The target is a DUF4430 domain-containing protein from Methanothrix, or possibly one domain of it: MIFNRKSKDGRVKAEVYINYGDENESVNGQKRIKKAEVLINPGMSVLEILKMVSNIEYTPDESATGHMGSMITAIDGFKNDLTHFWLYYLREEDDGGWRLPMETPDSVLIKKNIMIAWRYHDLQEKGPGAAGNQVFGPFYSKECIARVKRCNRQF

The starting design is an 83-residue, three-helix minibinder: SEEREEFKKILKQRLRIIVFGFMKSNEEEQEEIIKQLKKLIKEFKKRVREAEEEGASEEEIENRKDQLDMLIDAYEIAKALRQ

The two are predicted to dock like this:
């Protein structure tokens, strides 16, 4: 991926990937990775950016809950349950890989060009070493990563 | 390995998500979560035994044990929060 750093109006580019997981194949077995690009004003949160490109459900950050932040509970109809859950990953232009933030998505503000990848994890998926297929970051398989790289032309 | 450390980070985030969801739930929903955690713990104990019996790699067995441990932690935290 190459971000265009020449945004003339001061906006930054966010590339958003949504990986619905290998189990959630579309018709004909195609992999479920949605890609969207948006121009945003600096200071928009990861949560707000996700709202721009998908249908979400989330728990708001309220004082009654001790300001624990907002948590995603569904993206595009794929809901969290005890074995399925959404995580997001960040990658900036200079980064060598994806970072798994510990912060809630409403608390992370985007101030420069970035890639954001959401992954629908399945707790029953095999971990690293099972079948030799676990890959770092938001993508489960090498095939999935190769497909993303062709679209991004990054790493 | 780095892959195992990433896997452990993912499990840590999952534990946090379960606890957060439990704290946001009403009493009836909390009871259901505890019930489902008990079922999952039983299922994952079985998955560990199956991996050991099938001669799976040491790393695969450790991964399944880590998943089981995360579920046990979630269950124990949930019960403690209810008391």
């Amino acid at each position: 991926m190459i971000f265009n750093r020449k945004s003339k109006d001061g906006r930054v580019k966010a590339e958003v990937y949504i990986n619905y997981g290998d189990e959630n194949e579309s018709v004909n077995g195609q992999k479920r990775i949605k890609k969207a690009e948006v121009l945003i004003n600096p200071g928009m949160s990861v949560l707000e950016i996700l709202k721009m490109v998908s249908n979400i459900e989330y728990t708001p950050d309220e004082s009654a809950t001790g300001h624990m932040g907002s948590m995603i509970t569904a993206i595009d109809g794929f809901k969290n349950d005890l074995t399925h859950f959404w995580l997001y990953y960040l990658r900036e232009e200079d980064d060598g890989g994806w970072r798994l933030p510990m912060e809630t998505p409403d608390s992370v503000l985007i101030k420069k060009n970035i890639m954001i990848a959401w992954r629908y994890h399945d707790l029953q998926e095999k971990g690293p070493g099972a079948a030799g297929n676990q890959v770092f970051g938001p993508f489960y398989s090498k095939e999935c990563i190769a497909r993303v790289k062709r679209c991004n032309r990054q790493f | 390995s780095e892959e195992r450390e990433e896997f452990k980070k993912i499990l840590k985030q999952r534990l946090r998500i379960i606890v957060f969801g439990f704290m946001k739930s009403n009493e009836e929903e909390q009871e259901e979560i505890i019930k489902q955690l008990k079922k999952l713990i039983k299922e994952f104990k079985k998955r560990v035994r199956e991996a050991e019996e099938e001669g799976a790699s040491e790393e695969e067995i450790e991964n399944r044990k880590d998943q089981l441990d995360m579920l046990i932690d979630a269950y124990e935290i949930a019960k403690a929060l209810r008391q």

The site spans target strands bearing Thr59, Met71, Phe85 and Leu87, and loops bearing Leu82, Met102 and Leu123. The binder's first helix lies across it, with the other two contributing. All structures and outcomes here are computed by a prediction model, not measured. Each trial is compared with the baseline, the best design so far.

Q: Binder Glu6, in helix 1, rests against target Phe136. With methionine in place of Glu6, which is predicted to bind more tightly, variant or baseline?

A: The variant, which becomes the baseline. Met6 keeps Phe136 and adds target Leu100. A flexible, nonpolar side chain probably suits these oily neighbours better than a carboxylate.

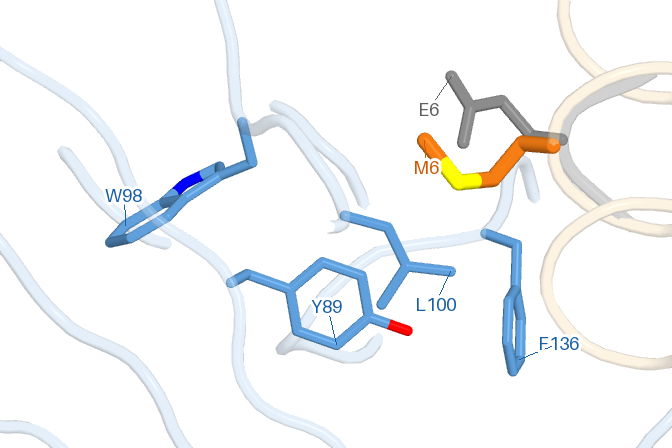
Methionine (orange) in place of Glu6 (gray), with target Tyr89, Trp98, Leu100 and Phe136 (blue). The close-ups each come from a single predicted structure, whose polar contacts are dashed; the description keeps to bonds found in a majority of the models.

Q: Binder Glu43, in helix 2, grazes target Gln124. Is lysine in place of Glu43 expected to increase affinity?

A: No change is expected, and the baseline stays. Lys43 hydrogen-bonds to Gln124, but such a bond may be worth little when water is an alternative partner.

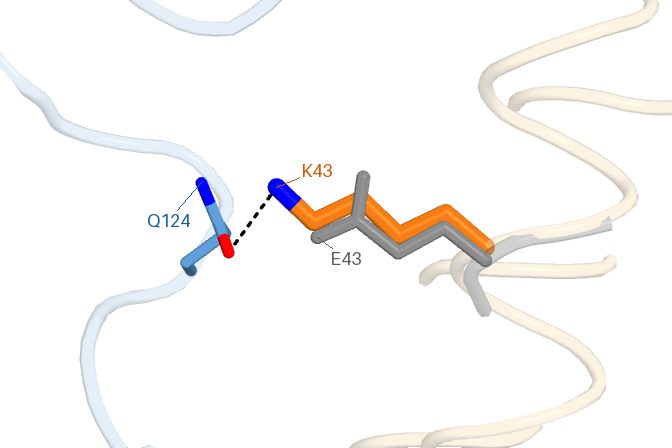
Lysine in place of Glu43, with target Gln124.

Q: In helix 1, Glu3 touches target Val135; Gln13 touches target Leu87, Leu100 and Met102; and Lys24 touches target Thr59. The latter two also hydrogen-bond to target backbone, at Pro101 and Pro60 respectively. Would alanine in place of Glu3, leucine in place of Gln13 and arginine in place of Lys24 be a predicted upgrade?

A: Yes, and all three carry forward. Ala3 meets target Pro128, while Leu13 and Arg24 keep the packing but lose the hydrogen bonds. Leucine plausibly suits its hydrophobic surroundings, though no single substitution can be credited.

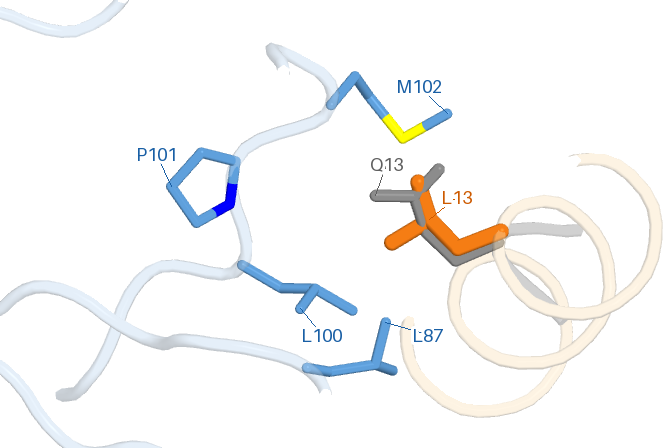
Leucine in place of Gln13, with target Leu87, Leu100, Pro101 and Met102.

Q: Binder Arg14, in helix 1, lies against target Leu82 and Phe85 and hydrogen-bonds to the backbone of Asp81 and Leu82. How does alanine in place of Arg14 alter predicted recognition?

A: Recognition improves, giving a new baseline. Ala14 retains only Phe85; binder Ile33 gains target Leu82, and binder Arg4 loses target Pro128. Holding a long, charged side chain against this hydrophobic patch may cost more than its hydrogen bonds repay.

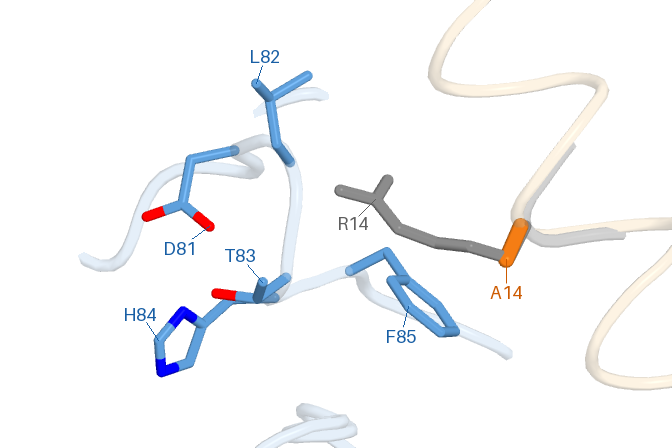
Alanine in place of Arg14, with target Asp81, Leu82 and Phe85.

Q: Binder Lys9 touches target Met102, Leu13 sits among target Leu87, Leu100 and Met102, and Glu43 brushes target Gln124. With aspartate in place of Lys9, valine in place of Leu13 and asparagine in place of Glu43, which design is predicted to bind more tightly?

A: Neither, so the baseline stands. Asp9 skims target Leu100, Val13 and Met6 both lose it, and Asn43 has no lasting partner. Val13 still covers Leu87 and Met102, which may be enough.

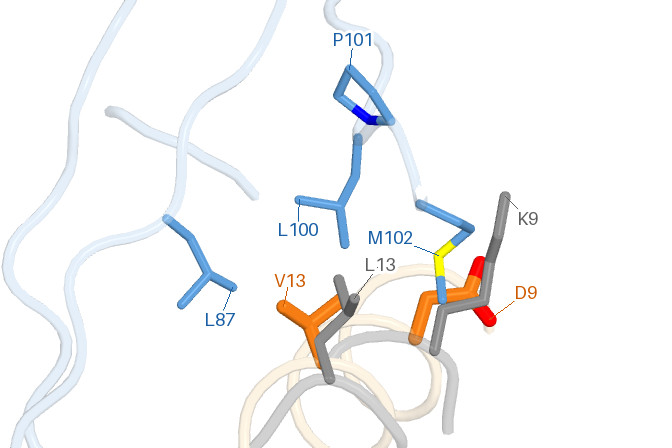
Valine in place of Leu13 and aspartate in place of Lys9, with target Leu87, Leu100 and Met102.

Q: Binder Asp69, in helix 3, has no consistent target contact. Is asparagine in place of Asp69 expected to raise affinity?

A: No change is expected, and it is not kept. Asn69 also stays clear of the target, so the lost charge probably matters little.

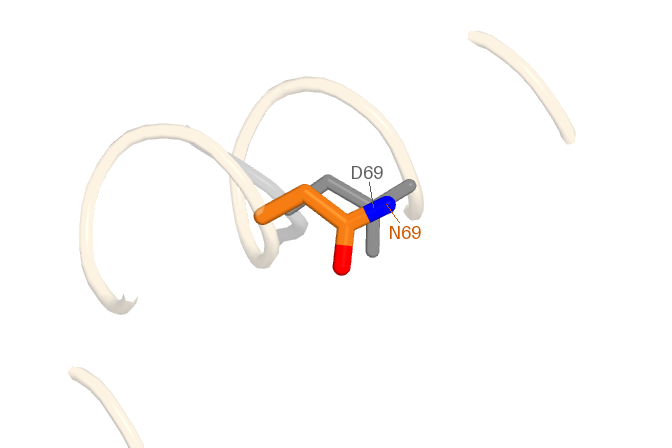
Asparagine in place of Asp69, with no target residue near enough to draw.

Q: Binder Leu11, in helix 1, just reaches target Leu123. Would glutamate in place of Leu11 be an upgrade for modelled binding?

A: More of a wash, and leucine stays. Glu11 makes the same glancing contact, apparently too marginal for its chemistry to count.

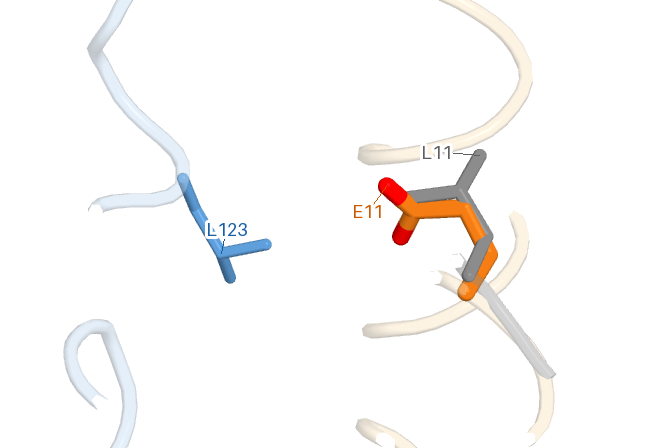
Glutamate in place of Leu11, with target Leu123.

Q: In the baseline's first helix, Phe7 has no regular target partner, Ile10 meets target Phe85, Leu87 and His121, and Ala14 meets Phe85. How do tyrosine in place of Phe7, valine in place of Ile10 and leucine in place of Ala14 alter predicted recognition?

A: It is essentially unchanged, and none is kept. Tyr7 reaches target Gly127 and Pro128, Val10 keeps isoleucine's partners, and Leu14 adds target Leu123, while binder Ile33 loses target Leu82. The substitutions conserve nonpolar character, and small gains and losses may cancel.

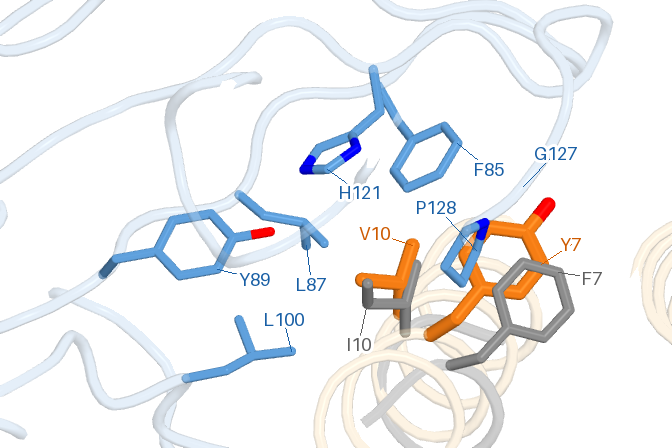
Valine in place of Ile10 and tyrosine in place of Phe7, with target Phe85, Leu87, His121 and Pro128.

Q: Binder Phe7 holds no steady contact with the target. With glutamate in place of Phe7, is the variant or the baseline predicted to bind more tightly?

A: The baseline, by a wide margin, and it stays. Glu7 meets target Gly127 and Pro128, binder Lys9 gains target Leu100, and binder Leu11 and Ala14 gain target Leu123. However, binder Ile33, Leu37 and Leu40 all lose target Leu82. A negative charge here may shift the binder and loosen helix 2's hold, though the contacts do not reveal how.

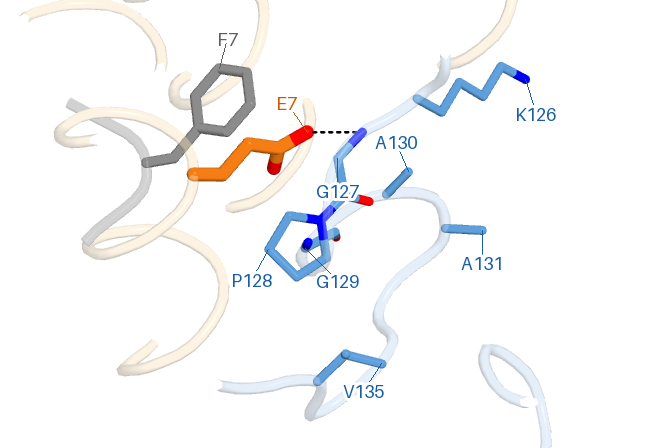
Glutamate in place of Phe7, with target Lys126, Gly127, Pro128 and Val135.

Q: Binder Leu13 nestles against target Leu87, Leu100 and Met102. Is phenylalanine in place of Leu13 expected to increase affinity?

A: No; a decrease is expected, so leucine remains. Phe13 keeps those partners and binder Ile10 gains target Ala131, but binder Arg16 loses its hydrogen bond to the Met102 backbone. The ring may be too bulky to let the helix sit closely.

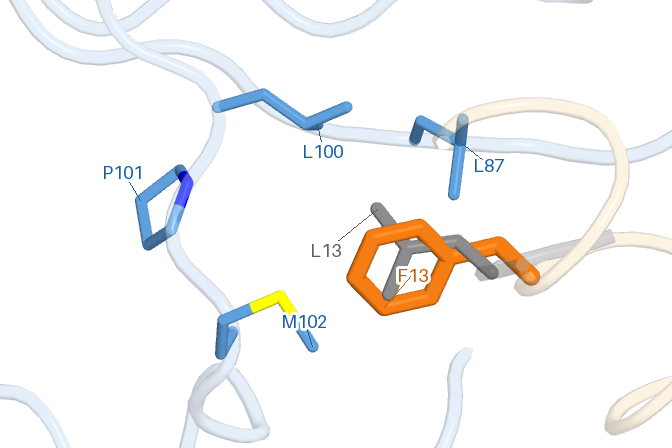
Phenylalanine in place of Leu13, with target Leu87, Leu100, Pro101 and Met102.

Q: Suppose we put valine in place of Phe7, which lacks a stable target partner. Is that a predicted upgrade?

A: No, about even, and the baseline holds. Val7 only brushes target Gln134, suggesting that a large aromatic ring is dispensable here.

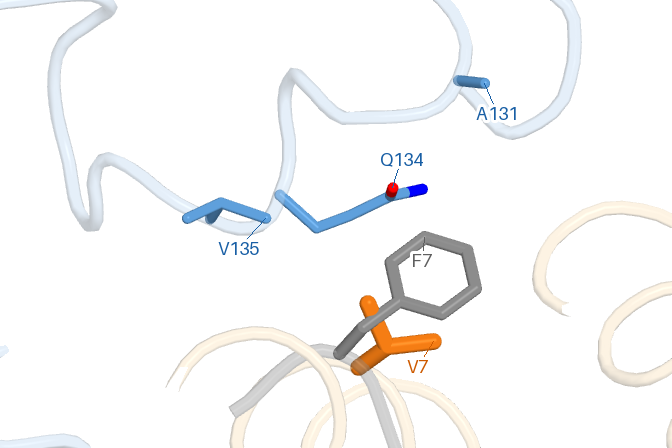
Valine in place of Phe7, with target Ala131, Gln134 and Val135.

Q: How does histidine in place of Phe7, a residue with no firm hold on the target, alter modelled recognition?

A: Recognition is unchanged, as is the baseline. His7 finds no lasting partner either, and its more polar ring appears to be tolerated.

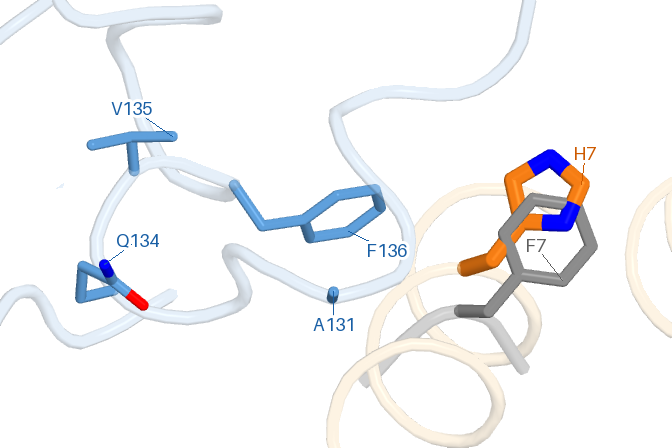
Histidine in place of Phe7, with target Ala131, Gln134, Val135 and Phe136.

Q: Binder Leu13 contacts target Leu87, Leu100 and Met102. In helix 2, Gln36 grazes target Leu82, and Leu40 touches Leu82 and Thr83. With lysine in place of Leu13, proline in place of Gln36 and phenylalanine in place of Leu40, which design is predicted to bind more tightly?

A: The baseline, which is retained. Lys13 keeps leucine's partners and hydrogen-bonds to the target's Pro101 backbone, Pro36 meets Leu82, and Phe40 keeps both neighbours. But binder Lys9 and Arg16 lose Met102, and Ile33 loses Leu82. A charge among hydrophobic residues or a helix-straining proline could be responsible; this trial cannot separate the substitutions.

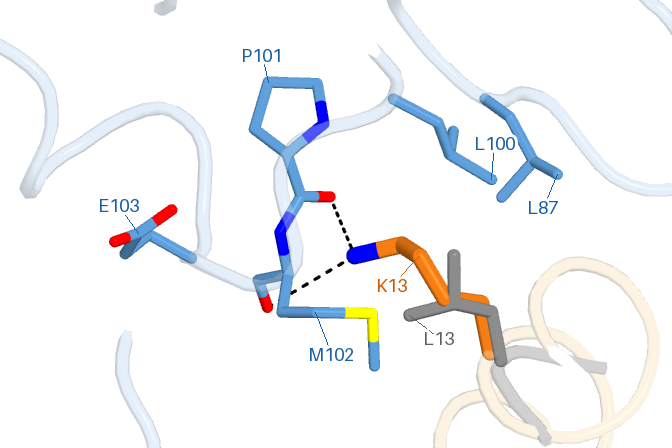
Lysine in place of Leu13, with target Leu87, Leu100, Pro101 and Met102.

Q: Binder Ala3, Phe7 and helix 3's Arg64 all lack consistent target contacts in the baseline. Are glutamine in place of Ala3, isoleucine in place of Phe7 and serine in place of Arg64 expected to raise affinity?

A: No change is expected, and none carries forward. Gln3 stays free, Ile7 meets target Phe136, and Ser64 hydrogen-bonds to target Asn133. Possibly offsetting these gains, binder Arg47 nears the like-charged target Lys126, Ile33 loses target Leu82, and Ile10 trades target His121 for Leu100.

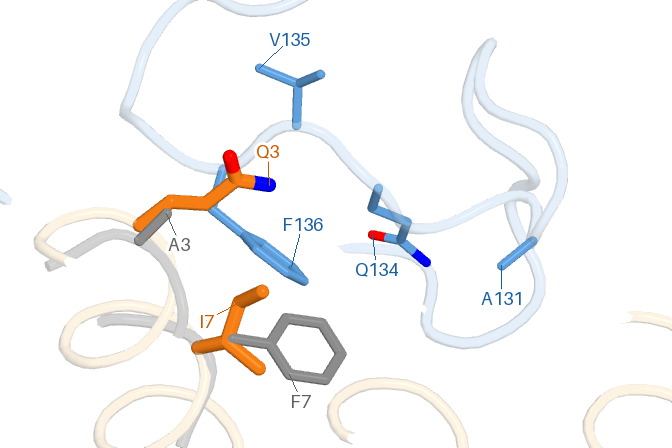
Isoleucine in place of Phe7 and glutamine in place of Ala3, with target Gln134, Val135 and Phe136.

Q: Would lysine in place of Phe7, which engages no target residue steadily, upgrade predicted binding?

A: It is a wash, and phenylalanine stays. Lys7 makes no steady contact. Since a positive charge is tolerated, glutamate's penalty may reflect its negative charge specifically.

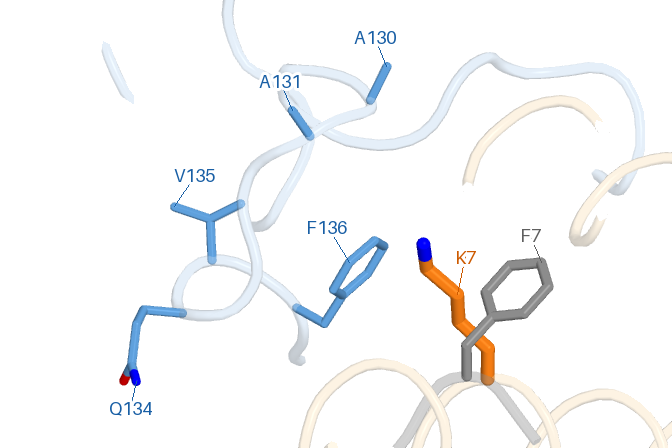
Lysine in place of Phe7, with target Ala131, Gln134, Val135 and Phe136.

Q: Binder Ala3, Phe7 and helix 3's Glu60 have no regular target partners. How do glutamate in place of Ala3, tyrosine in place of Phe7 and aspartate in place of Glu60 alter predicted recognition?

A: It stays about level, so none is adopted. Glu3 meets target Phe136, Tyr7 skims target Leu123 and Gln134, Asp60 meets target Ala131, and binder Phe44 gains target Thr83. These mostly peripheral contacts seem to add little.

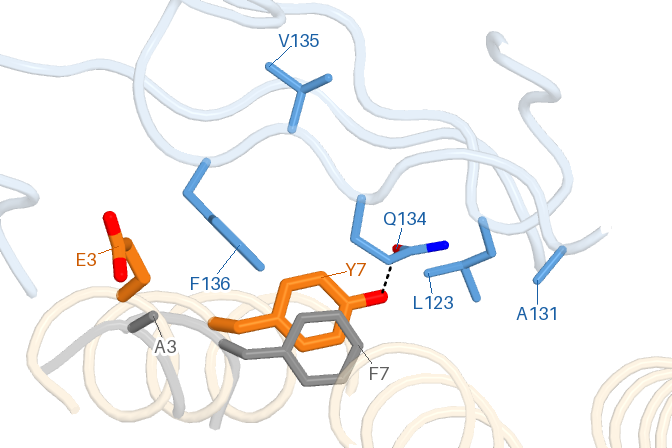
Tyrosine in place of Phe7 and glutamate in place of Ala3, with target Leu123, Gln134 and Phe136.

The best design overall carries Ala3, Met6, Leu13, Ala14 and Arg24. It has a confidently modelled interface and is predicted to bind far better than the start: SEAREMFKKILKLALRIIVFGFMRSNEEEQEEIIKQLKKLIKEFKKRVREAEEEGASEEEIENRKDQLDMLIDAYEIAKALRQ

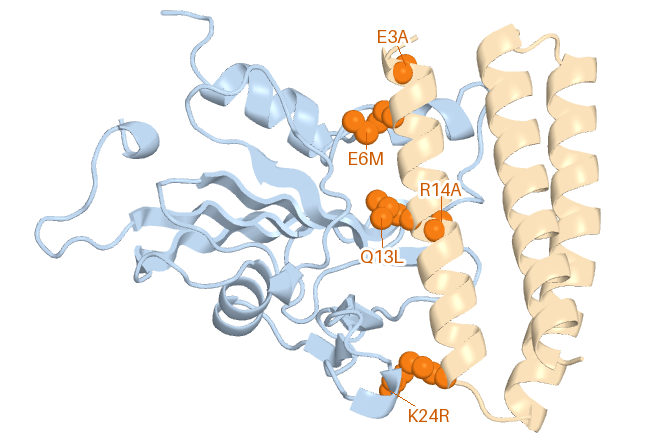
The final complex, with the target pale blue, the binder pale orange and the substituted side chains as orange spheres.

For this target, the predictions favor a largely nonpolar face on helix 1: methionine at binder position 6 beside target Leu100, a medium aliphatic residue at 13 against Leu87 and Met102, and alanine rather than arginine at 14 against Phe85. Binder Ile10 and Ile17 also cover Phe85, while Phe20, never varied, covers target Thr59, Met68 and Met71. Binder Ile18, Ile33, Leu37 and Leu40 surround target Leu82, and Phe44 and Met70 meet target Leu123.

The predictions also favor preserving binder Arg16's hydrogen bond to the Met102 backbone, which disappears in two designs that fare worse. They argue against phenylalanine at 13, against combining Lys13, Pro36 and Phe40, and most strongly against glutamate at the otherwise tolerant position 7. Extra hydrogen bonds at the edge of the site bring no predicted gain in these trials.